# A nanobody against a helical surface of LYR motif-containing protein 2

A surface that mixes oily and polar groups poses two problems at once. A binder must cover the hydrophobic side chains closely, yet supply hydrogen-bond partners for the polar ones it removes from water. The largely helical site considered here, on LYR motif-containing protein 2 from Daphnia, sets tryptophan, methionine and leucine among glutamates and amides. All structures and binding effects below are inferred by computation, and none is an experimental observation.

Target, possibly one domain of the protein: MSSRIPKKVLTLKQFMLRQEVLNLYREVLRTAQKLDGDQKSEIIKWARSDFETHRSQTNEETIRGLLINGRQMVKELQSTIKKTM

Starting nanobody: QVQLVESGGGLVQAGGSLRLSCTASGRGFRILNMAWFRQAPGKEREFLATVGWSGGTIYYMDSVKGRFTISRDKGKNTVYLQMDSLKPEDTAVYYCTAVVLGRRLRNYWGQGTQVTVSS

Structure prediction before any mutation:
């Protein structure tokens, strides 16, 4: 069972998707830095929970759909923060 | 607290059309985006389409592009999914989801509505 885990070898496709996921997560964290205390903490919790919910996903098309939805949410969050600040 | 309620599912023959609706209700919240997913028996939940709330920016997965249309009515806190040229493989439970900012950031899911496409 453990020998079937390719933990050291990623295809180019898998590597690129992993980087896109990490970049989205970093963007959420950067967006959260513009907020104070409880709001910042809640957004970080949300991002971690969302990441953990989908981290086992291996289907490329599903991952791309989740990335598209997440990027849309971040864009709207940034706009909302700008208006309330 | 926000609630999402889907409607419009049902049984339709192949080639037919259905229009799904999902309304967000509650107090003291802003919708950031809404999206549609579906889940067929024995399959993973599949993203279909999303719409941003302020600018109305829209994205579709290739599998439904050209056949499904997402739209939103900001005033009613409602997202729609117009489904045309339905195929038996579109049979699934359709879920709406919303990312909502109130005092906290939350991801809400509806209960789902069944769409069955018969040959």
């Amino acid at each position: 069972m453990s020998s079937r885990i390719p933990k050291k070898v990623l295809t180019l496709k898998q590597f690129m998707l992993r980087q896109e996921v990490l970049n989205l997560y970093r963007e959420v964290l950067r967006t959260a830095q513009k907020l104070d205390g409880d709001q910042k903490s809640e957004i970080i919790k949300w991002a971690r929970s969302d990441f953990e919910t989908h981290r086992s996903q291996t289907n490329e098309e599903t991952i791309r759909g989740l990335l598209i939805n997440g990027r849309q949410m971040v864009k709207e969050l940034q706009s909302t923060i700008k208006k309330t600040m | 607290q926000v609630q999402l309620v889907e409607s419009g599912g049902g049984l339709v023959q192949a080639g037919g059309s259905l229009r799904l609706s999902c309304t967000a209700s509650g107090r003291g919240f802003r919708i950031l985006n809404m999206a549609w997913f579906r889940q067929a028996p024995g399959k993973e939940r599949e993203f279909l389409a999303t719409v941003g709330w302020s600018g109305g920016t829209i994205y579709y997965m290739d599998s439904v592009k050209g056949r499904f249309t997402i739209s939103r009515d900001k005033g009613k806190n409602t997202v729609y999914l117009q489904m045309d040229s339905l195929k038996p493989e579109d049979t699934a439970v359709y879920y709406c989801t919303a990312v909502v900012l109130g005092r906290r950031l939350r991801n809400y899911w509806g209960q789902g509505t069944q769409v069955t496409v018969s040959s």

Residues are numbered sequentially along each chain, without an antibody numbering scheme. Each round makes one substitution in the best design so far and is compared with that design.

## Round 1: Arg104→Phe

Arg104, in the nanobody's CDR3 loop, lies against the target's Glu42. With phenylalanine in its place, computed binding holds about level, and arginine stays. The ring meets target Asp38, Gln39 and Glu42, but these polar neighbours probably offer an aromatic group little reward.

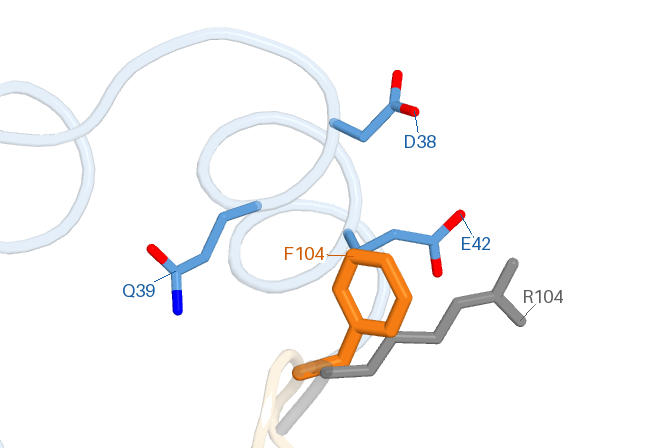
Arg104→Phe beside target Asp38, Gln39 and Glu42, with the old side chain gray, the new one orange and target residues blue. Here and below, any dashes link polar atoms that lie close in one sampled model; the text follows the consensus of the predictions, so the two can differ.

## Round 2: Thr57→Ser

Thr57 in CDR2 hydrogen-bonds to target Gln72 through its backbone. Serine is predicted to boost binding and is carried forward. It keeps that bond and adds one from its side chain to Gln72. Nearby, binder Ser54 trades a side-chain bond with target Glu76 for one with Lys83, while binder Gly55 and Tyr59 bond to target Glu76 and Lys75, respectively. Shedding a methyl group may let the whole loop settle more favourably.

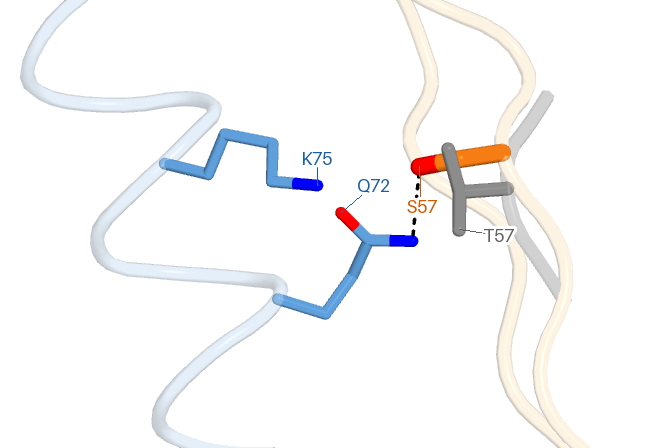
Thr57→Ser with target Gln72 and Lys75.

## Round 3: Ser57→Pro

The newly installed Ser57 engages target Gln72 with both backbone and side chain. Proline makes the modelled interaction weaker and is discarded. The backbone bond survives, but the hydroxyl is gone, as are the neighbouring bonds gained in round 2. A rigid ring probably prevents the loop arrangement that serine allows.

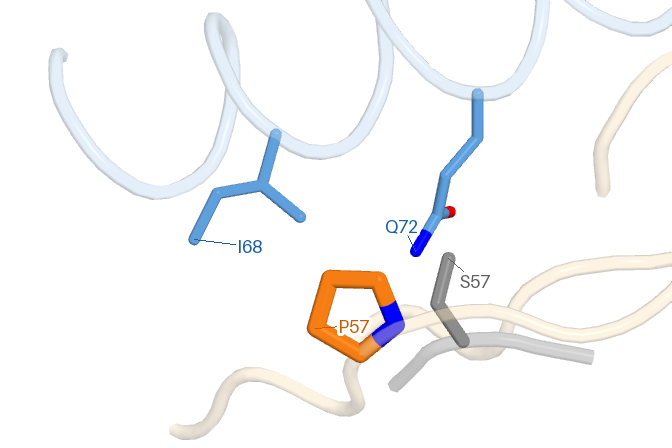
Ser57→Pro near target Ile68 and Gln72, with the old binder laid onto the new pose.

## Round 4: Val51→Tyr

Val51 in CDR2 only grazes target Gln72. Tyrosine leaves computed binding essentially unchanged and is not kept. Despite its size, it too makes only glancing contact, suggesting that this side chain is poorly placed to reach the target.

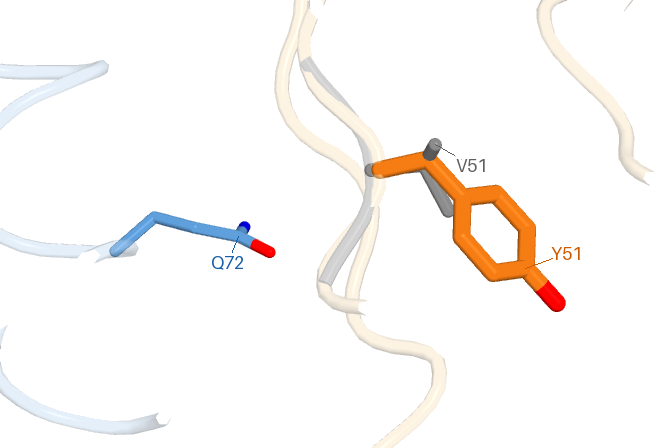
Val51→Tyr near target Gln72.

## Round 5: Arg30→Tyr

In CDR1, Arg30 rests on target Thr80. The modelled interaction is about as strong with tyrosine, so arginine remains. Tyrosine finds no lasting partner, and binder Ser57 loses its side-chain bond to target Gln72. Neither lost contact appears essential.

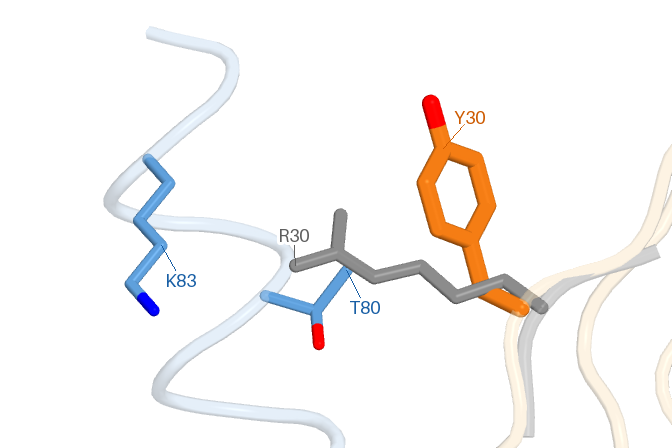
Arg30→Tyr with target Thr80 and Lys83.

## Round 6: Gly52→Ser

Gly52 in CDR2 brushes target Gln72 and Glu76. When it becomes serine, computed binding goes down, and the substitution is dropped. Serine hydrogen-bonds to both residues, but binder Ser54, Ser57 and Tyr59 lose their respective bonds to target Lys83, Gln72 and Lys75. Even a small side chain seems to disturb the loop by more than its own bonds repay.

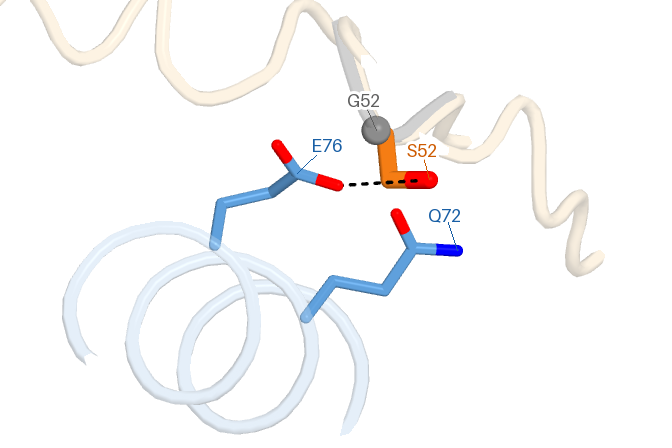
Gly52→Ser with target Gln72 and Glu76.

## Round 7: Ala35→Phe

Ala35, at the end of CDR1, makes marginal contact with target Asn69. Phenylalanine is predicted to diminish binding sharply and is rejected. No reliable arrangement of the complex emerges, so there are no new contacts to interpret. The ring may simply be too large for the space.

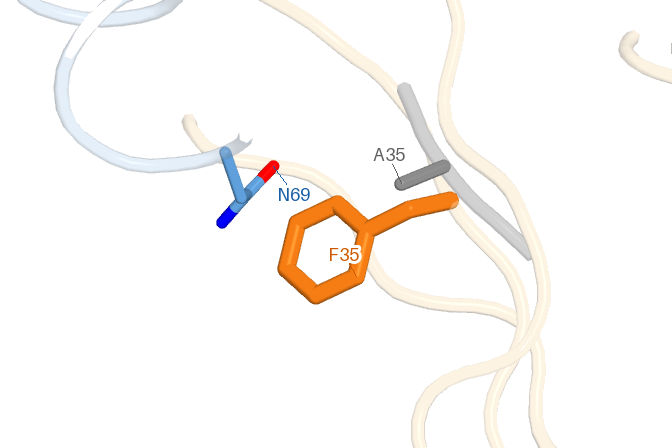
Ala35→Phe with target Asn69.

## Round 8: Asn33→Arg

Asn33 in CDR1 hydrogen-bonds to the backbone and side chain of target Asn69 and lies against Met73. With arginine, the modelled interaction gets much weaker, so asparagine is retained. The longer side chain touches target Gln72 and forms a salt bridge with Glu76, abandoning Asn69. Binder Leu32 and Phe47 also lose contact with target Leu77 and Ile68, respectively. The ion pair apparently cannot replace a short amide's close fit.

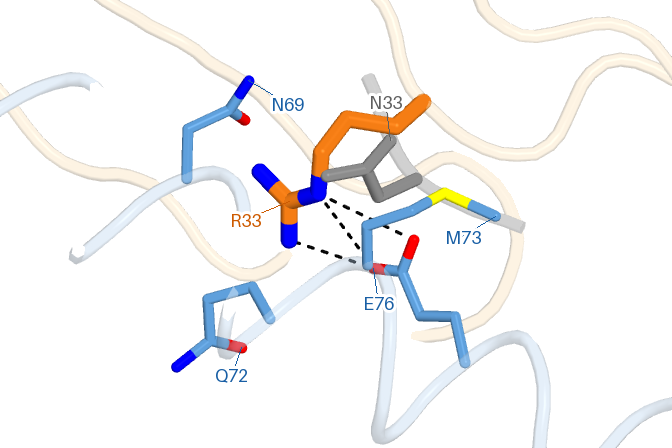
Asn33→Arg among target Asn69, Gln72, Met73 and Glu76.

## Round 9: Arg106→Lys

Arg106 in CDR3 sits at the fringe of target Trp46. Lysine has no appreciable effect on computed binding and is not adopted. It preserves the positive charge and the faint contact, so the target probably has little to distinguish.

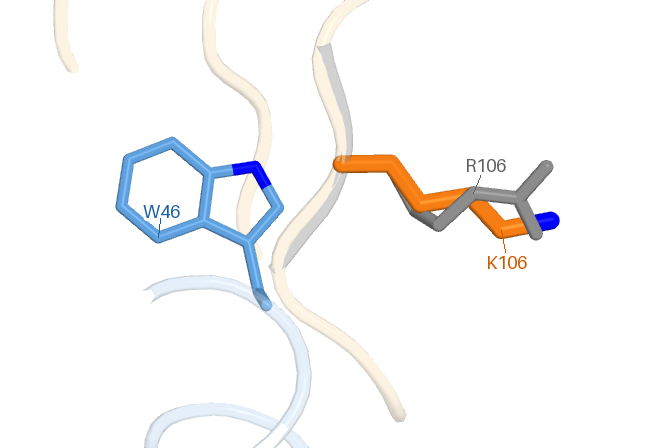
Arg106→Lys near target Trp46.

## Round 10: Leu32→Glu

Leu32 in CDR1 nestles against target Met73, Glu76 and Leu77. On changing it to glutamate, computed binding goes down steeply, and leucine stays. The complex cannot be modelled with confidence. Losing hydrophobic cover is a likely cause, perhaps compounded by placing a negative charge beside Glu76.

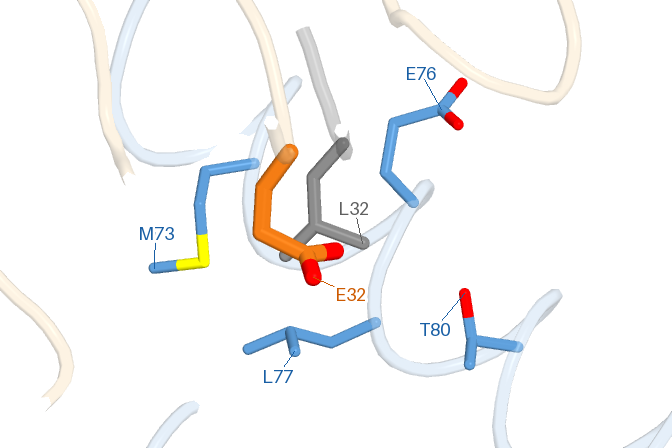
Leu32→Glu with target Met73, Glu76, Leu77 and Thr80.

## Round 11: Ala35→Gly

The methyl group of binder Ala35 is only just in reach of target Asn69. Removing it is predicted to diminish binding, so alanine is kept. Glycine has no consistent target contact, and binder Thr50 no longer presses against Asn69. Taken with round 7, this suggests a small space that alanine fills well, supporting its neighbours.

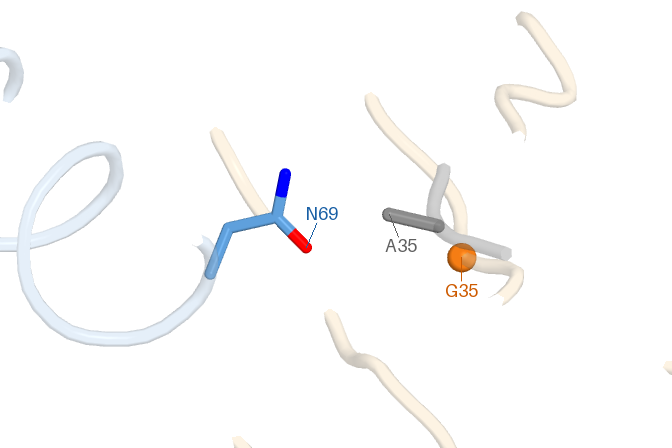
Ala35→Gly with target Asn69.

## Round 12: Gly52→Tyr

Binder Gly52 lightly contacts target Gln72 and Glu76. Tyrosine makes the modelled interaction far weaker and is set aside. The prediction yields no dependable binding geometry. With serine unfavourable and tyrosine more so, the position probably has little room for any side chain.

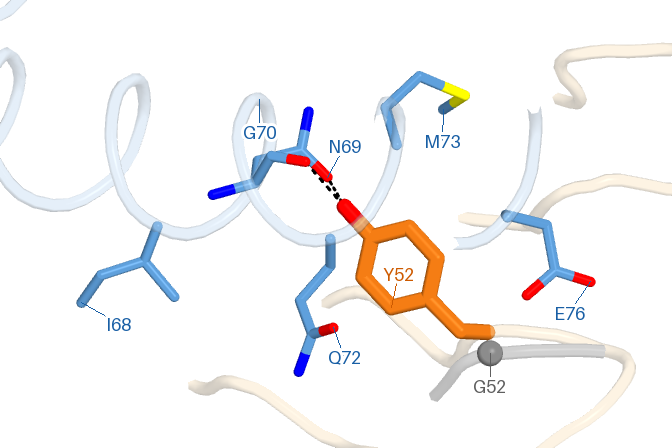
Gly52→Tyr among target Ile68, Asn69, Gln72, Met73 and Glu76.

## Round 13: Arg104→Asn

In the best design so far, binder Arg104 both touches target Glu42 and forms a salt bridge with it. Computed binding hardly moves with asparagine, which is not taken forward. Contact with Glu42 persists without the ion pair, and the backbone of binder Gly102 gains a bond to target Gln39. The salt bridge seems dispensable, as is common where water competes for the charges.

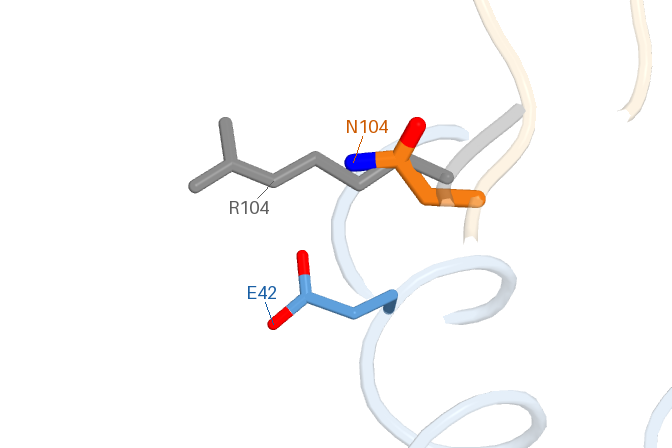
Arg104→Asn with target Glu42.

## Round 14: Leu32→Pro

Binder Leu32 covers the patch formed by target Met73, Glu76 and Leu77. Proline is predicted to diminish binding severely and is discarded. As with glutamate, no trustworthy placement of the nanobody results. Proline is nonpolar, but it lacks leucine's reach and constrains the backbone, so the patch probably needs the right shape as well as hydrophobicity.

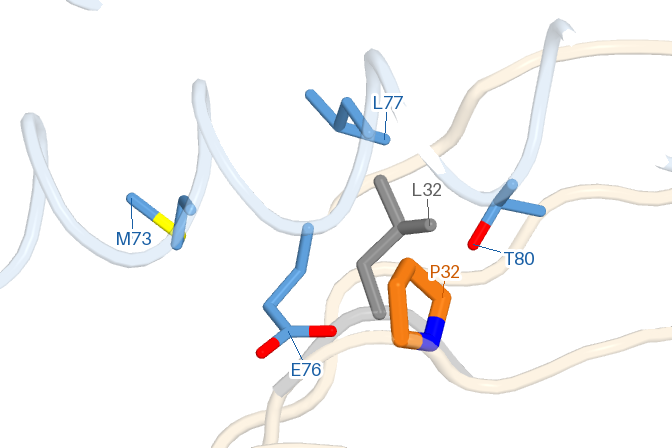
Leu32→Pro with target Met73, Glu76, Leu77 and Thr80.

## Round 15: Ile58→Leu

Ile58 in CDR2 has only slight contact with target Gln72. The modelled interaction gets weaker with its isomer leucine, and isoleucine remains. Leucine's own contact is equally slight, but binder Ser57 and Tyr59 lose interactions with Gln72, and binder Ser54 switches from target Lys83 to Glu76. The effect looks indirect: isoleucine's branching near the backbone may help hold CDR2 in shape.

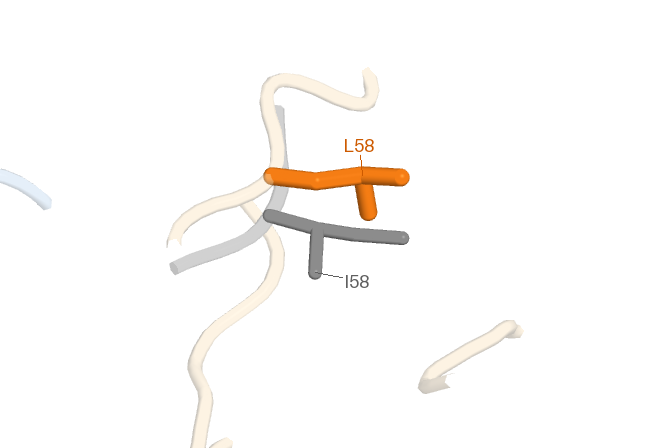
Ile58→Leu, with no target residue close enough to be drawn.

## Round 16: Val99→Tyr

Val99 in CDR3 touches target Met73 in the best design so far. With tyrosine, computed binding goes up, and the substitution is carried forward. The ring lies against both Met73 and Trp46, and its broad, flat face plausibly suits the sulfur-containing chain and the indole. Elsewhere, the backbone of binder Gly102 bonds to target Gln39, while binder Ser57 moves its side-chain bond from target Gln72 to Lys75, which binder Tyr59 releases.

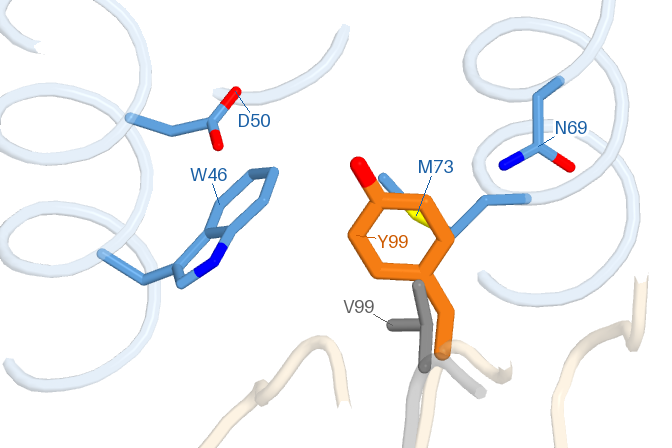
Val99→Tyr among target Trp46, Asp50, Asn69 and Met73.

## Round 17: Arg104→Ser

With Tyr99 now in place, binder Arg104 still contacts target Glu42 and pairs with its charge. Serine makes the modelled interaction stronger and joins the best design so far. It stays against Glu42 and hydrogen-bonds to that residue's backbone, although the salt bridge is lost, along with one between binder Arg103 and target Asp38. A short hydroxyl may reach the backbone as phenylalanine and asparagine do not, though those were tried before Tyr99 was present.

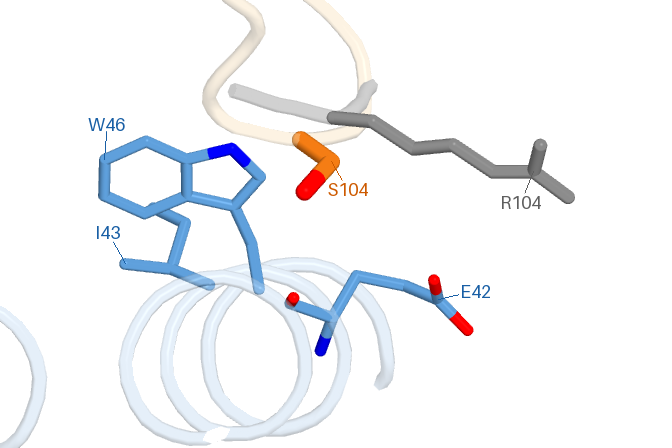
Arg104→Ser with target Glu42, Ile43 and Trp46.

## Round 18: Tyr99→Leu

Binder Tyr99 spans target Trp46 and Met73. Computed binding goes down a long way with leucine, so tyrosine is retained. Leucine touches the same residues, but binder Leu32 and Asn33 both lose Met73, and Asn33 loses its bond to the backbone of target Asn69. Tyrosine, preferred to both valine and leucine, may fill this region in a way that also keeps CDR1 seated.

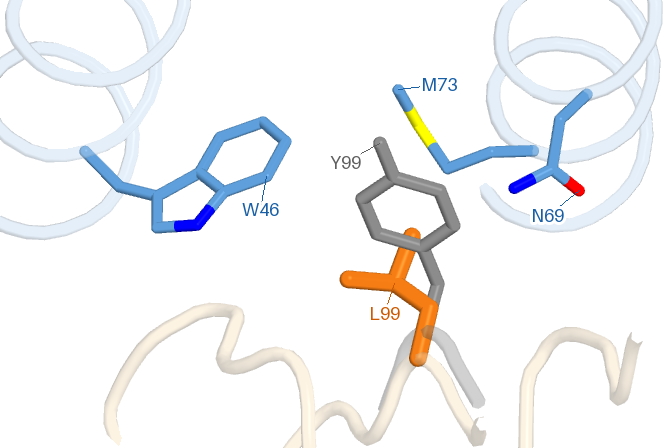
Tyr99→Leu with target Trp46, Asn69 and Met73.

## Round 19: Gly55→Glu

Gly55 in CDR2 makes a backbone hydrogen bond to target Glu76. Glutamate is predicted to leave binding much as it is, and glycine stays. The new residue keeps that bond, leans on Glu76 and bonds to target Ser79, while binder Tyr59 loses contact with target Gln72. That loss, or repulsion between the glutamates, may offset the gains.

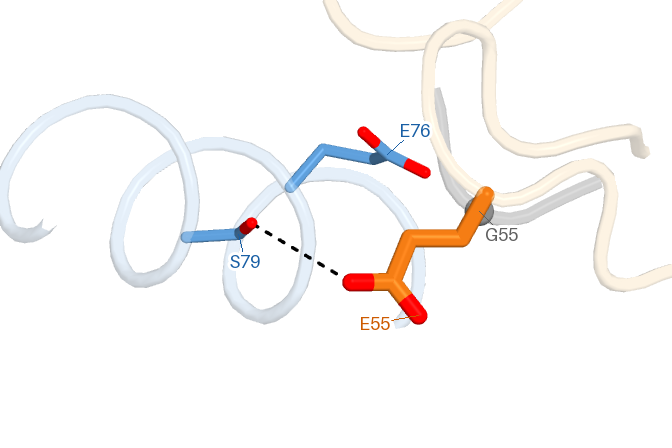
Gly55→Glu with target Glu76 and Ser79.

## The resulting design

The best design overall comes from round 17 and carries Thr57→Ser + Val99→Tyr + Arg104→Ser. Its predicted binding is far stronger than that of the starting nanobody, and its interface is modelled with confidence.

Final nanobody: QVQLVESGGGLVQAGGSLRLSCTASGRGFRILNMAWFRQAPGKEREFLATVGWSGGSIYYMDSVKGRFTISRDKGKNTVYLQMDSLKPEDTAVYYCTAYVLGRSLRNYWGQGTQVTVSS

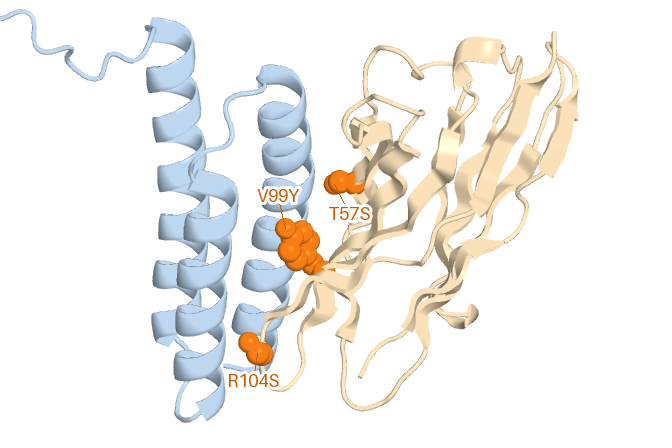
The whole final complex, with the target pale blue, the binder pale orange and side chains that differ from the start shown as orange spheres.

## What this target wants from a binder

The predictions favour close hydrophobic cover of the target's Trp46, Met73 and Leu77. On the binder, this means an aromatic tyrosine at position 99 and leucine at 32. Binder Leu101, Leu105 and the framework residue Phe47 add further packing, though they were never varied.

The polar parts of the site are best met, in these models, by short hydrogen-bonding side chains. Binder Asn33 pairs with target Asn69, Ser57 reaches Gln72 and Lys75, and Ser104 bonds to the backbone of Glu42. Binder Ala35, Gly52 and Ile58 are also favoured despite minimal target contact, probably because they preserve the fit around them.

The predictions argue against bulk at binder positions 35 and 52, glycine at 35, proline at 32 or 57, a negative charge at 32, arginine at 33 and leucine at 58 or 99. The substitutions tried at 30, 51, 55 and 106 make little difference. An added hydrogen bond or salt bridge is no guarantee of better computed binding, especially when it comes at the expense of neighbouring contacts.